# A minibinder on the nonpolar surface of an HU protein

The binder covers a largely nonpolar surface of an HU family DNA-binding protein from Oscillibacter. This surface runs from the target's N-terminal helices, across its strands, to a helix near its C terminus.

Target sequence: MTKKELCKRVSELTNIPQREVELISQVMFAEIQKVLVDRDTLLIPGFGKFSTKVRHGHPFVHPTTKERIMTKDVVCACFAPSSTLKKAIRS

Starting binder: MSEEEEREYMRRAREEANRALENGDAEEAKRIVRRVAREGPKSRRARAELVFLAMTVLLTSHQ

Predicted starting complex, target first:
């Protein structure tokens, strides 16, 4: 299912014109991105939590060149589903 | 309706829909969304919250 198909279903359920649903959704996902870029968290009750985590670098000897390097920290986007979502998926 | 009353209305609607989803009652969750669409606040903020609630219901109910 695509975002466009989801917006169509939302429009049918809410009677909000699909173009308006699409514009709202665009702003909504842009704001989620800003939260993650700022390394902030976003809790959506009944759905889940968006956050970031850091995978820390470590010492490494390159197997071919034998160079000693330090791998870099990596920031990852994370989603933790709420209990409501976990239960709904299991039913 | 004041901004505070609108916020409380939408919060209650969300709680009702979430309880329906937890019980596996996707049709009740959709009925709640339709009720809010028909009878609830119509401000720009309320419409955005309704869109989000509807997305959550549809994604959670596999419908």

The binder's second helix rests against target Leu13 and Thr14. Its third helix supplies most of the interface, from a salt bridge between binder Arg47 and target Glu20 to packing around target Val10, Met28 and Phe47. Every structure and outcome here is a computational prediction, with no laboratory measurement behind it. Each mutant is built on the running best and compared with it.

## The second helix and target Leu13

The V33F mutant looks, in prediction, like a far worse binder than the running best. Binder Val33 sits against target Leu13, but with phenylalanine the binder has no reliable placement. The ring is probably too bulky for this spot.

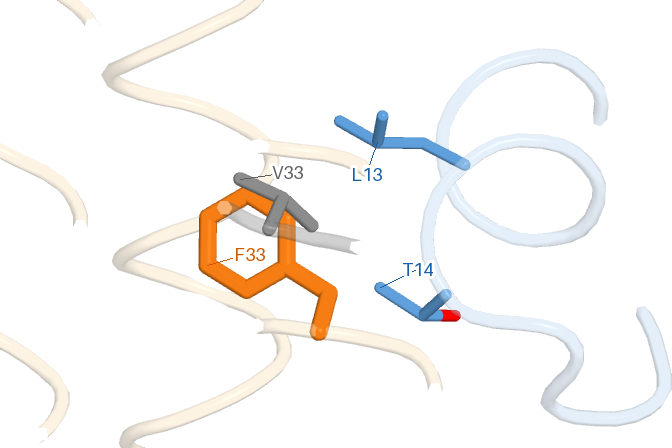
V33F beside target Leu13 and Thr14, with the old side chain gray, the new one orange and target residues blue. Throughout, dashed lines are the polar contacts of just the one model drawn; only those that persist from model to model count as bonds in the text.

What R34Y is predicted to do to binding is weaken it. Binder Arg34 lies against target Leu13, which the tyrosine only grazes. Arginine's flexible hydrocarbon stem may follow the leucine's shape better than a rigid ring can.

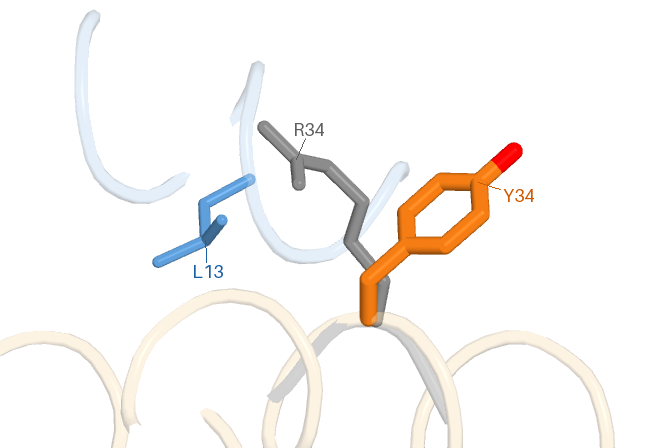
R34Y beside target Leu13.

For R34M + L50R, the predicted outcome is a large loss of affinity. Binder Arg34 and Leu50 cover target Leu13 and Thr14 respectively, and the mutant yields no trustworthy complex. A partly buried charge at binder position 50 could be costly, though either mutation may be responsible.

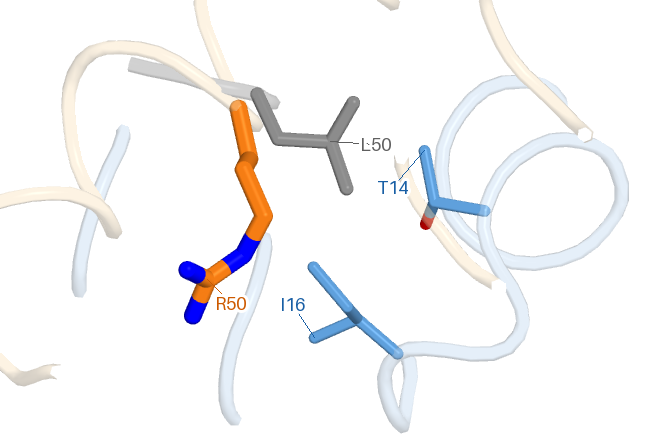
L50R, overlaid on the earlier design's pose, near target Thr14 and Ile16.

For the R14E + V33P mutant, the modelled interface binds better, making it the running best. Binder Pro33 keeps valine's contact with target Leu13, and binder Glu14, like the arginine, only brushes target Pro45. Binder Leu50 gains target Ile16, while binder Lys30, Val51 and Thr56 ease away from target Leu13, Val10 and Phe47 respectively. These shifts neither explain the gain nor single out one mutation.

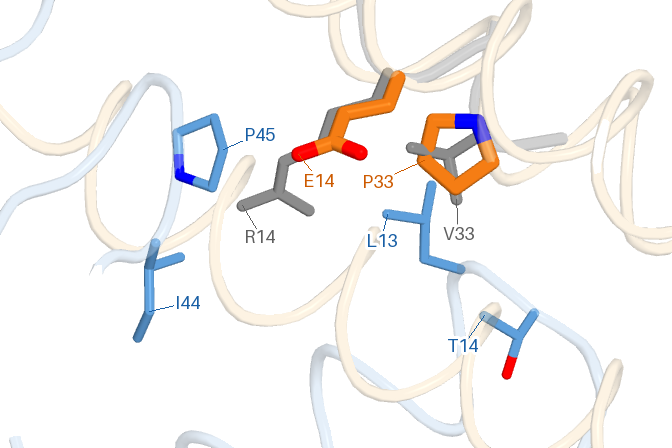
R14E + V33P with target Leu13, Thr14, Ile44 and Pro45.

## The strands and the edges of the site

The K30H + F52L mutant is predicted to be a much poorer binder than the running best. Binder Lys30 hardly reaches target Leu13, whereas binder Phe52 lies on target Met28 and Ile44. The mutant cannot be placed with confidence. Losing the broad ring is a plausible cause, but the histidine may contribute.

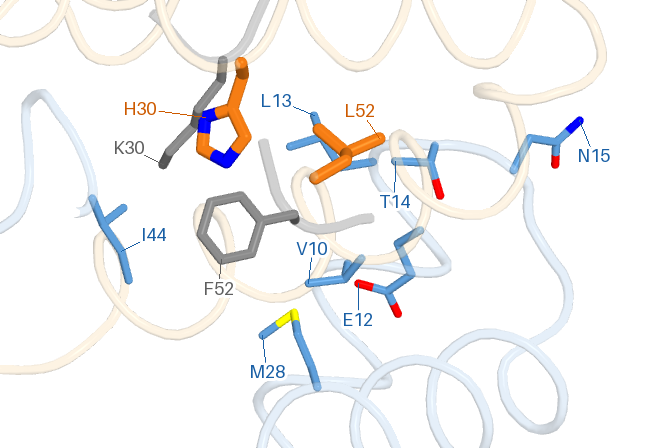
K30H + F52L, overlaid on the earlier design's pose, with target residues including Leu13, Met28 and Ile44.

The expected effect of E14M + T60E is to weaken binding sharply. Binder Glu14 skims target Pro45, and binder Thr60 lightly touches target Gly46, Phe47, Leu85 and Ala88. No dependable pose emerges after the change. A carboxylate among those nonpolar neighbours may be unfavorable, although its effect is not isolated.

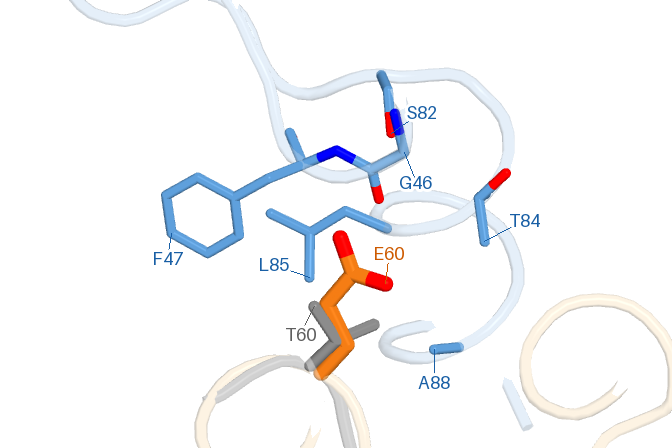
T60E, overlaid on the earlier design's pose, near target Gly46, Phe47, Leu85 and Ala88.

For A37G, the prediction is a gain of affinity, and the mutation joins the running best. Binder Ala37 presses on target Thr14, which the glycine scarcely touches. Less contact does not explain the gain, and glycine usually destabilizes helices. Removing the methyl group might let the surrounding surfaces settle together.

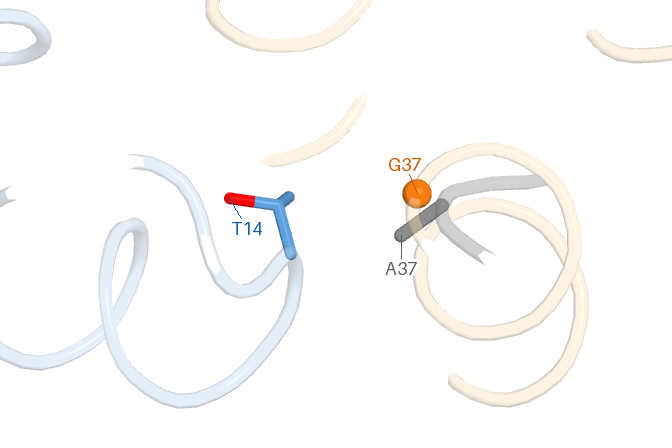
A37G beside target Thr14.

## Around target Phe47

With T60I, the interface is computed to bind worse. Binder Thr60, now resting on target Leu85, gives way to an isoleucine that meets target Phe47 instead. In this background, the exchange of partners apparently costs more than it returns.

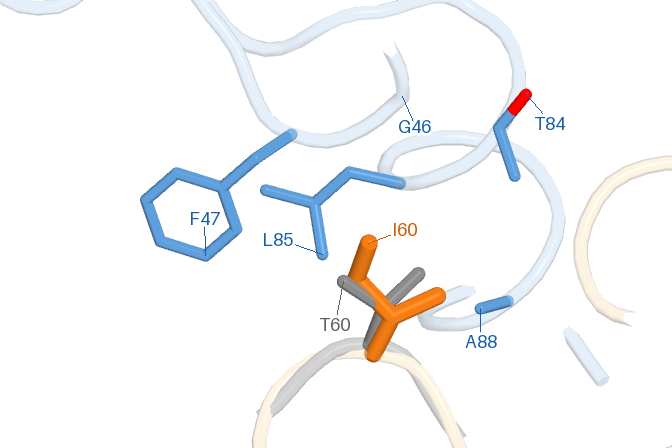
T60I among target Gly46, Phe47, Thr84, Leu85 and Ala88.

The T56L mutant looks, as modelled, like neither a better nor a worse binder than the running best, and it is not kept. Binder Thr56 only grazes target Ile44 and Phe47, while leucine settles against the latter. Binder Thr60 also gains target Phe47, but binder Met55 loses target Leu6, so the changes may cancel.

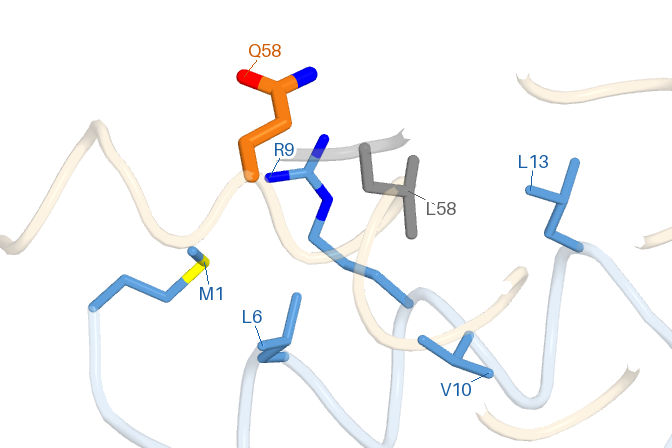

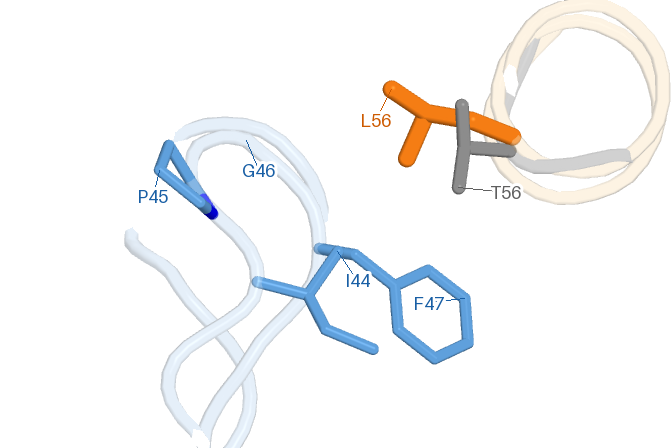

T56L beside target Ile44, Pro45, Gly46 and Phe47.

What T56L + T60I does to predicted binding is strengthen it, and both mutations enter the running best. Binder Leu56 turns threonine's glancing contacts into packing against target Ile44 and Phe47, while binder position 60 moves from target Leu85 to Phe47. Neither mutation helps alone, which suggests that the two side chains fit around the ring cooperatively. A mutation's value can depend on its neighbour one helical turn away.

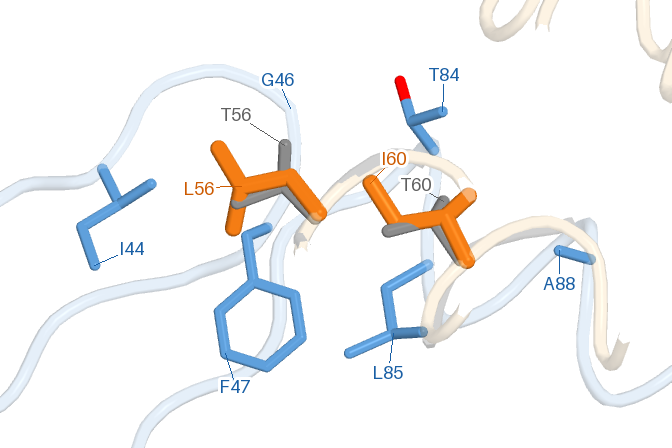
T56L + T60I with target residues including Ile44, Phe47 and Leu85.

For P33V + I60T, the computed outcome is a loss of affinity. Binder Val33 meets target Leu13 as proline does, and binder Thr60 keeps target Phe47 while adding Leu85. Binder Lys30 and Met55 gain target Leu13 and Met28 respectively, and binder His62 hydrogen-bonds to target Ser91. The added contacts do not account for the loss, though breaking up the binder's Leu56 and Ile60 pair might.

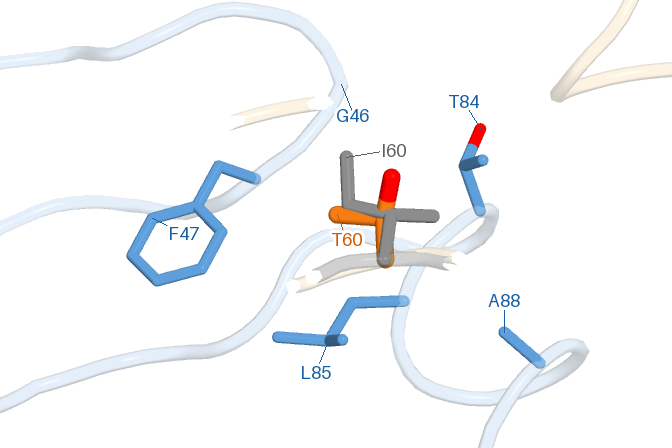
I60T among target Gly46, Phe47, Thr84, Leu85 and Ala88.

## The third helix against the target's first helix

For the L50Y + L59W mutant, the interface is expected to bind far worse. Binder Leu50 covers target Thr14 and Ile16, and binder Leu59 bridges target Leu6 and Phe47. With the aromatic replacements, no convincing complex forms, perhaps because one or both rings crowd the helix away.

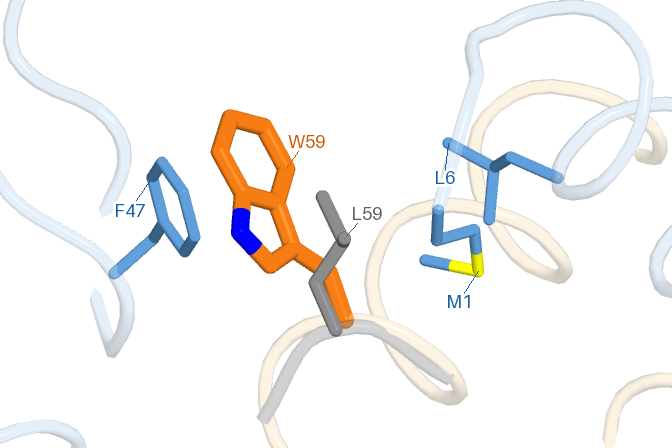
L59W, overlaid on the earlier design's pose, near target Met1, Leu6 and Phe47.

The L50I + A54I mutant looks, in prediction, like a far weaker binder than the running best. Binder Leu50 lies on target Thr14 and Ile16, and binder Ala54 on target Val10, but the mutant's placement is uncertain. Isoleucine may overfill the alanine's space, or its branching near the backbone may fit poorly where leucine sits.

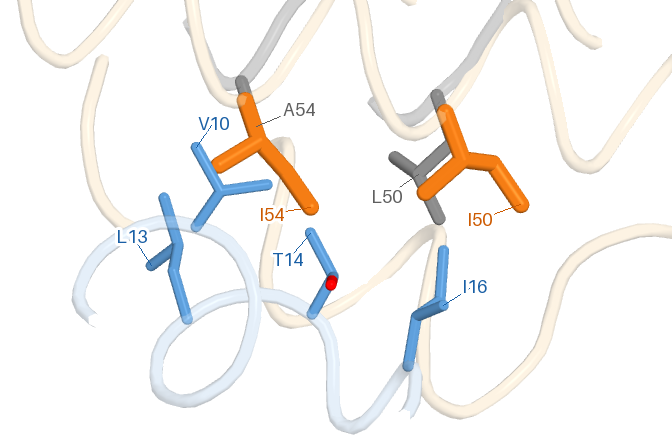
L50I + A54I, overlaid on the earlier design's pose, near target Val10, Leu13, Thr14 and Ile16.

The predicted effect of L50H + L58F is to weaken binding greatly. Binder His50 keeps leucine's partners, target Thr14 and Ile16. Binder Phe58 retains target Leu6 and Arg9 but trades Val10 and Leu13 for Met1. Binder Ala54 shifts from target Val10 to Leu13, and binder Met55 from target Ser25 to Met28. Poorer coverage of target Val10 could be the cost, as could histidine's polarity.

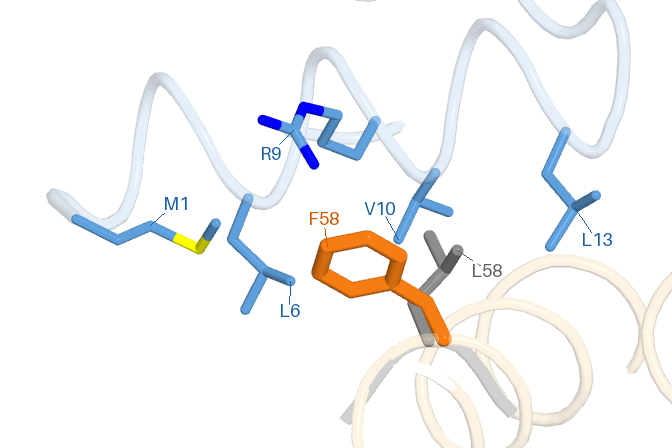
L58F among target Met1, Leu6, Arg9, Val10 and Leu13.

For L56F + L59T, the prediction is a steep loss of affinity. Binder Phe56 preserves leucine's contacts with target Ile44 and Phe47. Binder Thr59 keeps target Phe47 but loses Leu6, which binder Leu58 also releases. Uncovering target Leu6 is a likely cause, though the mutations are not tested separately.

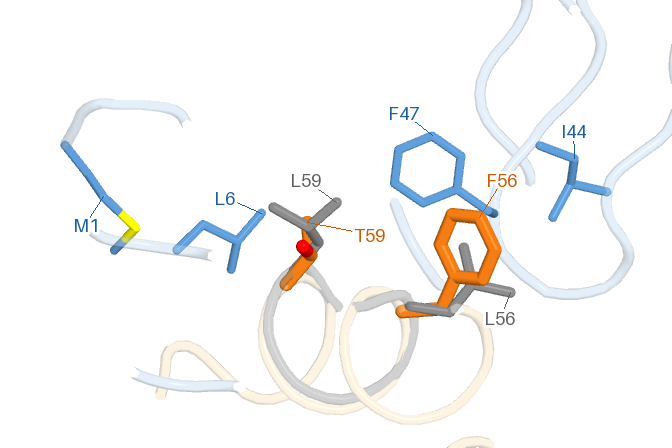
L56F + L59T with target Met1, Leu6, Ile44 and Phe47.

## The whole interface

The best design overall carries R14E + V33P + A37G + T56L + T60I. Its interface is confidently modelled, and it is predicted to bind far better than the start.

Final binder: MSEEEEREYMRRAEEEANRALENGDAEEAKRIPRRVGREGPKSRRARAELVFLAMLVLLISHQ

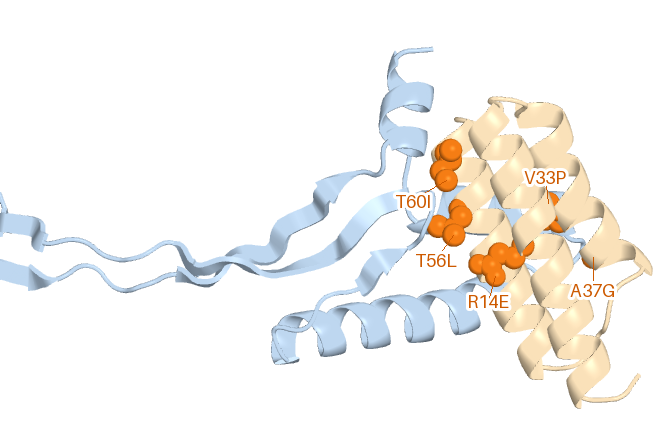
The final complex, with the target pale blue, the binder pale orange and side chains that differ from the start as orange spheres.

The predictions favor a binder whose third helix presents a closely fitted nonpolar face. Binder Leu50 covers target Thr14 and Ile16, while binder Val51, a small Ala54, Met55 and Leu58 surround target Val10. Binder Phe52 spans target Met28 and Ile44, and binder Leu59 links target Leu6 to Phe47. Binder Leu56 and Ile60 are favored as a pair against that same ring. At the edge, binder Arg47 keeps its salt bridge to target Glu20, although no mutant tests it.

On the binder's second helix, the predictions favor a compact residue at 33, arginine over tyrosine at 34 and glycine at 37. Paired mutations suggest, less certainly, avoiding charge at binder positions 50 and 60, polar side chains at 58 and 59, and extra bulk at 50, 54, 58 and 59.